Interviewer: The target is a THUMP domain-containing protein from Trichonephila. What chemical problem does this site pose?

Designer: It mixes exposed strand edges with hydrophobic and charged side chains, so a binder must satisfy backbone hydrogen bonds and cover greasy surface without stranding a charge. No binder here has been made or tested; structures and binding effects alike are predictions.

Interviewer: The target sequence is: MTDNMKEDTDYKYFKSTHTAQELILRIDSKSFNEITILLENTEKTGNIPKSNPHLYTELKNKIPRHDKITHMYFTRSGKIKISTSDPVCDVQITAIEQILNISVKANIIWEGFTSRFLLFNIPTNVHLTDVATELKNSNDIEIVEIRRILKKNSRQEASPVLITILGINAPECVKLWFFNH

The starting 74-residue minibinder, our first parent sequence, is: MSLIKAMKENPDYAFAGSPRGRIPLSSPPVRNEDGSLEWKMLKTPEEAAEALEADPELLEELEEIVREEEEALE

A model of the two together, with the target as the first chain:
Amino acid sequence: MTDNMKEDTDYKYFKSTHTAQELILRIDSKSFNEITILLENTEKTGNIPKSNPHLYTELKNKIPRHDKITHMYFTRSGKIKISTSDPVCDVQITAIEQILNISVKANIIWEGFTSRFLLFNIPTNVHLTDVATELKNSNDIEIVEIRRILKKNSRQEASPVLITILGINAPECVKLWFFNH
Amino acid sequence: MSLIKAMKENPDYAFAGSPRGRIPLSSPPVRNEDGSLEWKMLKTPEEAAEALEADPELLEELEEIVREEEEALE
């Protein structure tokens, strides 16, 4: 039963197999300005204590290139928002798994080095991995994520897909050769 | 509805308040002479708004996506 769940996901969602660190390193520095990363608590209780006097000392210790950070502050939901244009600093931030003995994870805000666009009429009987492969091969773009947009309570033979690519400029046109039928 | 209003009120914009910026919409695909299918991005917010007005369920799903992204950043 759970194996069918993965197959259903392959029709609805695709995520690049590259790690966030690999994606950061694949972007030419001329293609983006600044990456923003959210550090958030993964534990059931508690927040990262923003008033703890040791917080910034620990962050500086865990981020050897902390002098490259341009902005750091707390969000309303208690996440730490860190911005830098230095790719090595970004990789160091994404490696953080704990702050003040609290488990955290780094989530990259893709806005700084990705773009998105919607393609209409992508057949629902095609795996999004295949769509990603065809898009990459036919348009020389690096696919980060594809999300199929499906209507509730509706059978659809085709749907829009929301595509996220590396680079801050979405293409003006996209070509595909869906000839594998 | 709020997506369409934001698009029409801000000619340089995708969504007002969207943390991830504009989402260009494609035309329906057309077949080229070489056998490929081609999608072209709609060039104006008015064209995008017209496409979404014709498909209220797509608009609802896009607004849900934007809402989820706003919540993730807060």

What do A51V and E64R do to its affinity?

Designer: They raise predicted affinity. In the binder's second helix, Ala51 has no steady contact, whereas Val51 packs against the target's Phe120. Position 64, in the third helix, stays unengaged. Added hydrophobic contact plausibly outweighs losing the salt bridge from binder Glu57 to target Lys151, though neither mutation is isolated. This variant becomes the parent sequence.

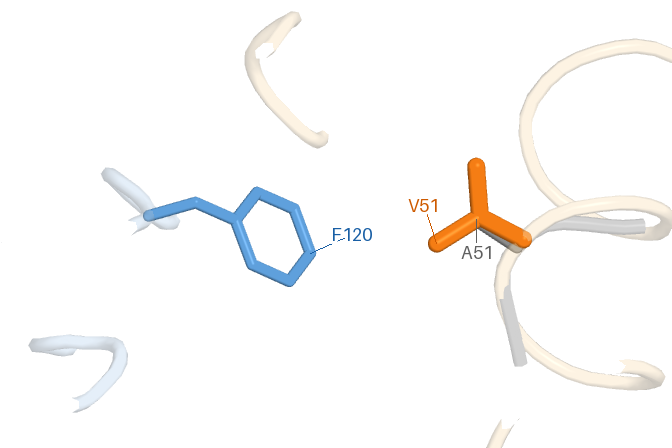
A51V beside target Phe120, with the old side chain gray, the new one orange and target residues blue. Throughout, dashed lines are the polar contacts of just the one model drawn; the text counts only contacts that most of the models share.

Interviewer: Rank P24S with E69S against the parent sequence.

Designer: They look equivalent in the prediction, so the parent stays. In the binder's first strand, Ser24 keeps proline's contacts with target Phe117 and Leu118, and its free backbone NH allows a hydrogen bond to target Arg116. Ser69, in the third helix, gives up glutamate's salt bridge to that arginine. Gain and loss may cancel.

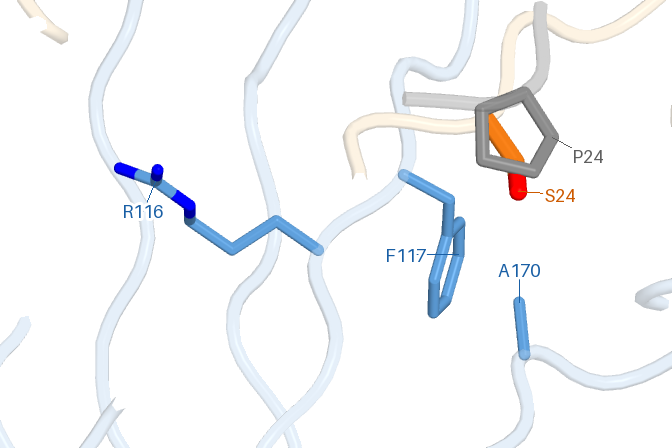
P24S with target Arg116, Phe117 and Ala170.

Interviewer: True or false: the W39M, D55E variant binds less tightly than the parent sequence.

Designer: True, far less tightly by prediction. Trp39, in the binder's third strand, packs against target Leu119, Ile122 and Leu176 and hydrogen-bonds to the Phe120 backbone. Of these, methionine keeps only Leu119, though backbone pairing with target Val174 survives. The binder's loop residue 55 retains its salt bridge to target Lys151, so the missing indole is the likelier cause.

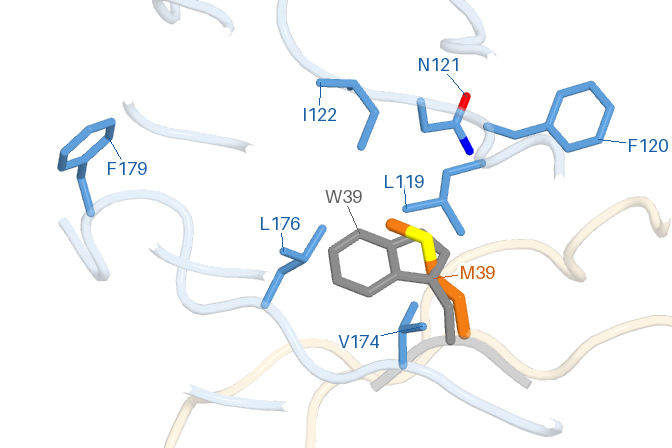
W39M among target Leu119, Phe120, Ile122 and Leu176.

Interviewer: With E68L and L73Y, is binding tightened or loosened?

Designer: Seemingly neither, in the model. Both sit late in the binder's third helix. Position 68 has no steady contact either way. Leu73 only grazes target Glu111, while tyrosine reaches target Leu38 and Ile109, apparently too peripheral a patch to matter much.

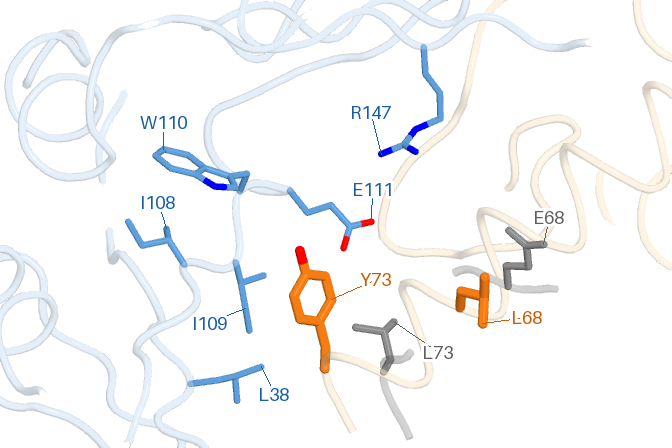
L73Y and E68L near target Leu38, Ile109 and Arg147.

Interviewer: Which direction does binding move with S27Y and I65T?

Designer: Downward, as computed. The binder's loop residue Ser27 brushes target Phe120, but tyrosine finds no steady partner. Ile65, in the third helix, lightly touches target Arg116, Arg147, Ile149 and Leu162; smaller, polar threonine loses Arg147 and Ile149. Reduced hydrophobic cover may contribute, although these contacts are faint.

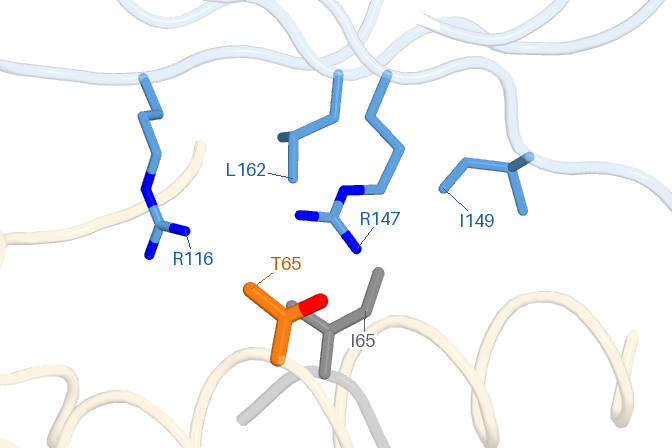
I65T with target Arg116, Arg147, Ile149 and Leu162.

Interviewer: Characterise the effect of L37A with I65F.

Designer: Unfavorable: predicted binding suffers. Ala37, in the binder's third strand, keeps the backbone bond to target Leu176 and adds contact with Phe178. Phe65 packs against target Arg147, Ile149 and Leu162, but binder Asp55 and Glu57 lose target Lys151. The bulky ring may shift the helix, or trimming Leu37 may weaken the binder's fold.

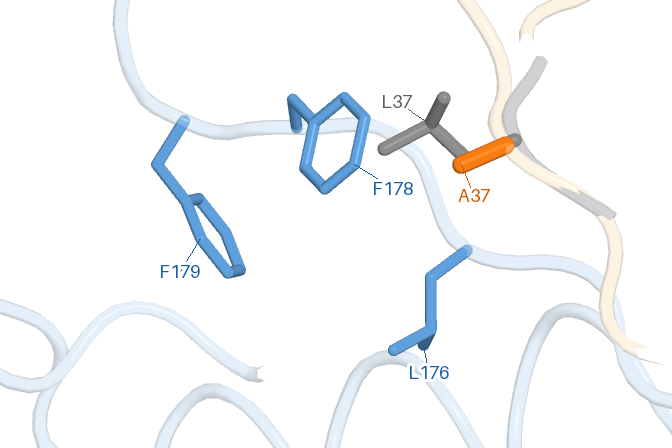
L37A with target Leu176, Phe178 and Phe179.

Interviewer: What do R20K, R31A, V51I and E69Q do to affinity?

Designer: Nothing meaningful; modelled affinity holds steady. The binder's loop residue Arg20 forms a salt bridge with target Glu111 and lies against the like-charged Arg116, while lysine here holds neither. Ala31 drops a faint second-strand contact, Ile51 still covers target Phe120, and Gln69 trades the Arg116 salt bridge for a hydrogen bond. A new salt bridge from binder Glu61 to target Arg147 may compensate.

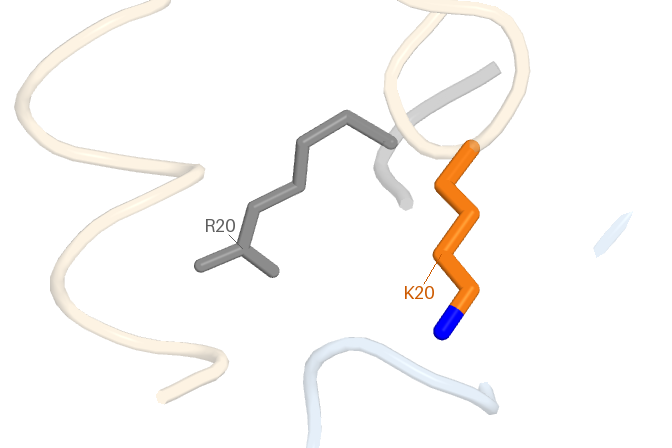
R20K, with the old binder laid onto the new pose and no target residue close enough to draw.

Interviewer: Which binds more strongly, the R31S, L58I variant or the parent sequence?

Designer: Neither, by prediction. Ser31 loses arginine's glancing contact with target His181. In the binder's third helix, Leu58 packs against target Leu118, Phe120 and Ile149; isoleucine keeps Phe120 and picks up Pro160. This patch seems to accept either hydrophobic shape.

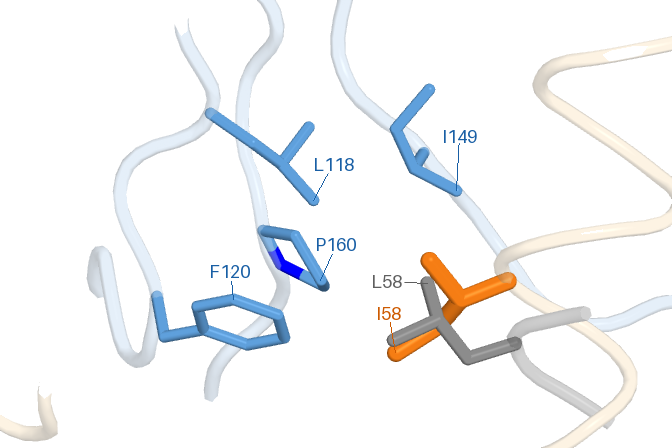
L58I with target Leu118, Phe120, Ile149 and Pro160.

Interviewer: True or false: P19V with E68D weakens binding.

Designer: False; predicted binding is roughly equal. The binder's loop position 19 just skims target Glu111 as proline or valine, and neither acid at 68 has a steady partner, so there is little to lose.

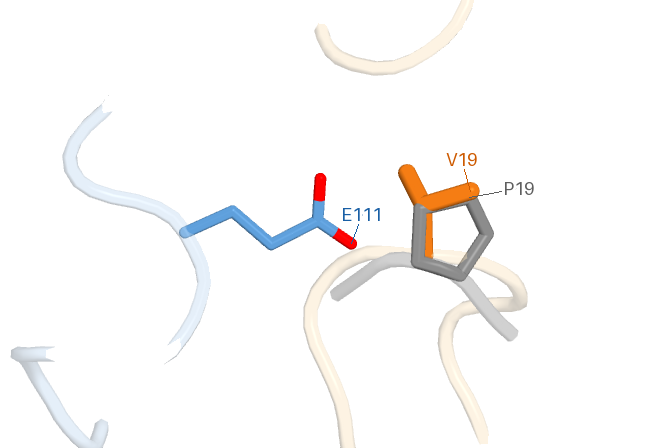
P19V near target Glu111.

Interviewer: Do E38P and E61S tighten or loosen binding?

Designer: They loosen it greatly, going by the prediction. In the parent, third-strand Glu38 packs against target Lys175 and third-helix Glu61 against target Ile149. The variant has no reliable pose, so its contacts are unknown. Proline could distort a strand that pairs with the target, but the serine may share the blame.

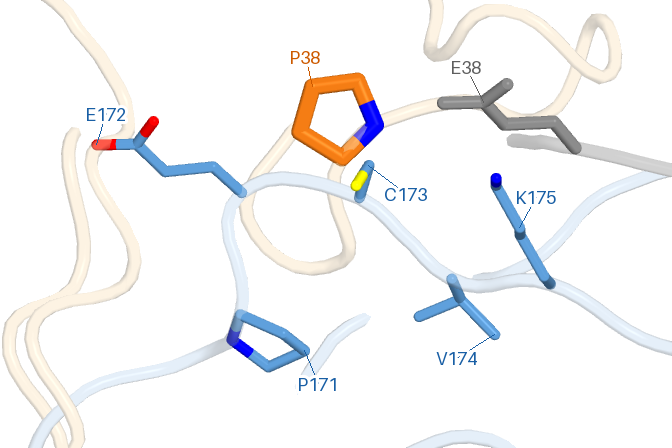
E38P near target Cys173, Val174 and Lys175, with the variant laid onto the earlier design's pose.

Interviewer: Which way does binding move with N32G and M41L?

Designer: Downward, in the model. Gly32, in the binder's second strand, loses a slight touch on target Lys175. In the loop after the third strand, Leu41 keeps methionine's contacts with target Phe117 and Glu172 and adds Pro171. The contacts don't explain the decline.

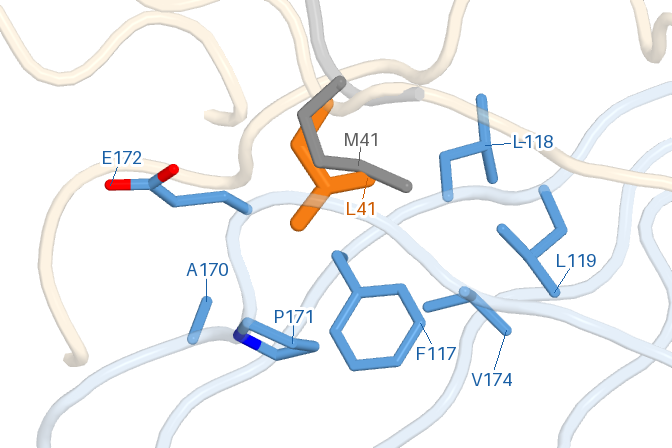
M41L with target Phe117, Pro171 and Glu172.

Interviewer: How would you characterise P24L, S36T, E57R and L62R together?

Designer: Unfavorable for predicted binding. Leu24 gains a backbone bond to target Arg116, and third-strand Thr36 adds target Leu176 to its contact with Trp177. In the third helix, however, Arg57 mostly withdraws from target Lys151, Arg62 loses leucine's light contacts with target Leu118 and Ile149, and nearby binder Asp55 loses its salt bridge. Added positive charge facing Lys151 is a plausible cause.

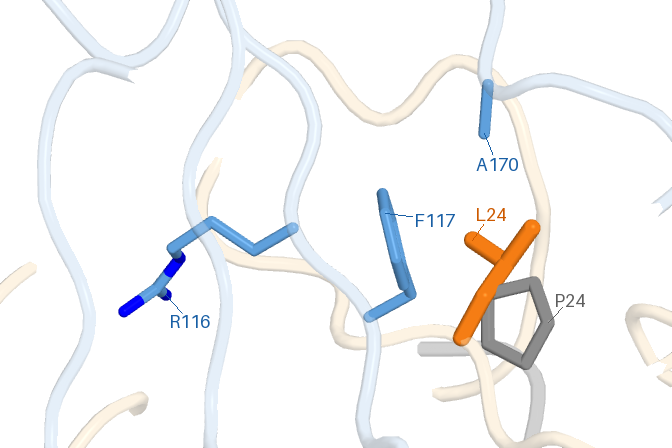
P24L with target Arg116, Phe117 and Ala170.

Interviewer: What happens to affinity with S36L and E38Q?

Designer: It is predicted to hold steady. Along the binder's third strand, Leu36 extends from target Trp177 to Lys175 and Leu176, while Gln38 keeps Lys175 and adds Cys173. The extra packing brings no net gain, and the charge at 38 appears dispensable.

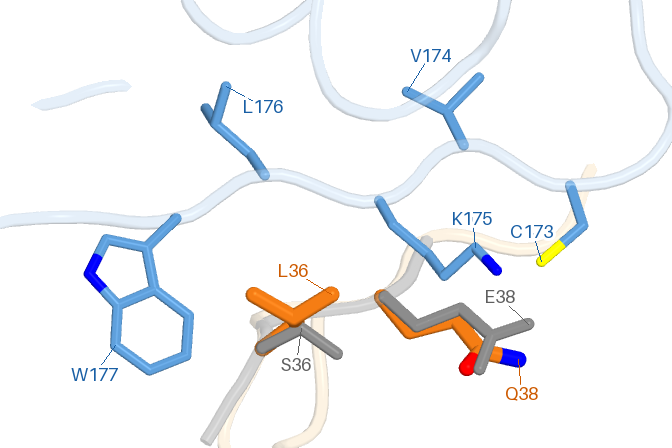
S36L and E38Q along target Cys173, Lys175, Leu176 and Trp177.

Interviewer: Rank I23R with W39L against the parent sequence.

Designer: The parent is predicted to bind far more strongly. Ile23, in the binder's first strand, packs against target Arg116, Phe117 and Leu162; arginine abandons that packing and puts like charge beside Arg116. Leu39 touches target Leu119, Val174 and Leu176 but loses Ile122 and the hydrogen bond to Phe120. Both mutations probably cost something.

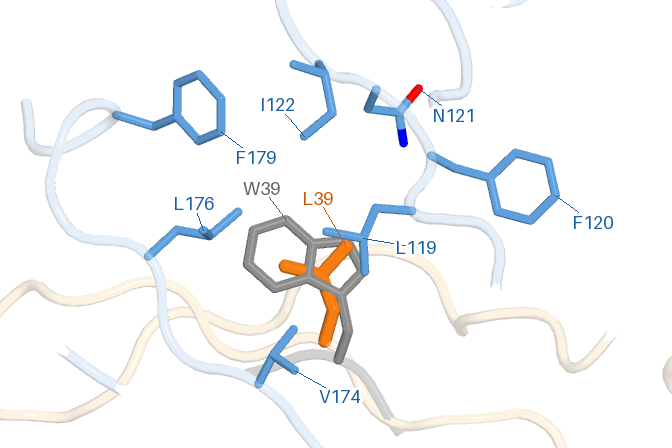
W39L among target Leu119, Ile122, Val174 and Leu176.

Interviewer: True or false: the R20K, R22P, I23L, P24R variant binds less tightly than the parent sequence.

Designer: False; it is predicted to bind more tightly, and it is carried forward. The binder's loop and first strand settle differently. Lys20 leaves target Glu111 for a salt bridge with Glu145, packs against Trp110 and Thr164, and hydrogen-bonds through its backbone to Thr114. Where Arg22 only grazed target Arg116, Pro22 pairs with its backbone and packs against Ser115. Leu23 keeps only Arg116. Arg24 adds a backbone bond to Arg116 and a salt bridge to target Glu172, although binder Val51 loses target Phe120. Since R20K made no steady contact earlier, its new fit probably depends on its neighbors.

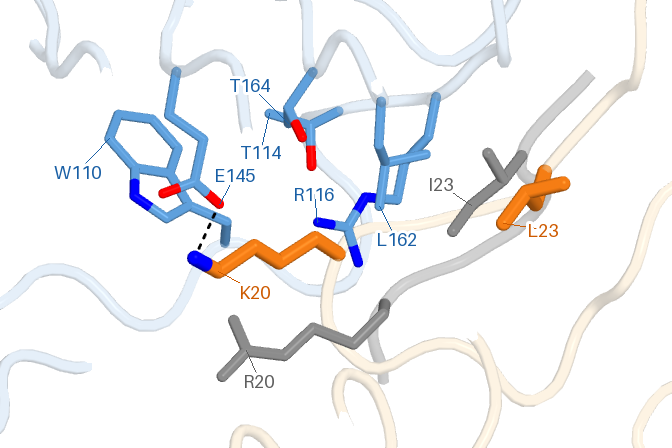
R20K and I23L with target Trp110, Arg116, Glu145 and Thr164, the old binder laid onto the new pose.

Interviewer: Which design is best overall?

Designer: That last variant, predicted to bind far better than the start, carries A51V, E64R, R20K, R22P, I23L and P24R: MSLIKAMKENPDYAFAGSPKGPLRLSSPPVRNEDGSLEWKMLKTPEEAAEVLEADPELLEELERIVREEEEALE

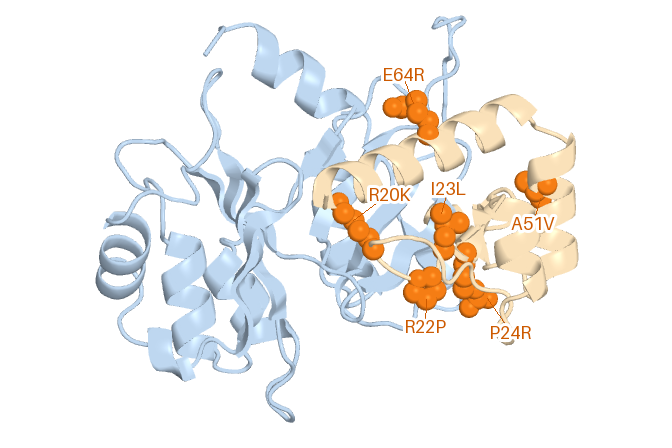
The final complex, with the target pale blue, the binder pale orange and side chains that differ from the start as orange spheres.

Interviewer: What does this target want from a binder?

Designer: The predictions favor backbone pairing along both strand edges: binder residues 22 to 26 with target Arg116 and Leu118, and 37 to 41 with target Leu176, Val174 and Glu172. On the binder, they favor tryptophan at 39 for its bulk and hydrogen bond, aliphatic side chains at 23, 58 and 65, methionine at 41, and acidic residues near target Lys151. Lys20 and Arg24, alongside Pro22, suit target Glu145 and Glu172. Binder positions 31, 68 and 73 look tolerant. With the caveat that every mutation comes in company, the predictions argue against shrinking Trp39, proline at 38, threonine or phenylalanine at 65, and arginine at 23, 57 or 62.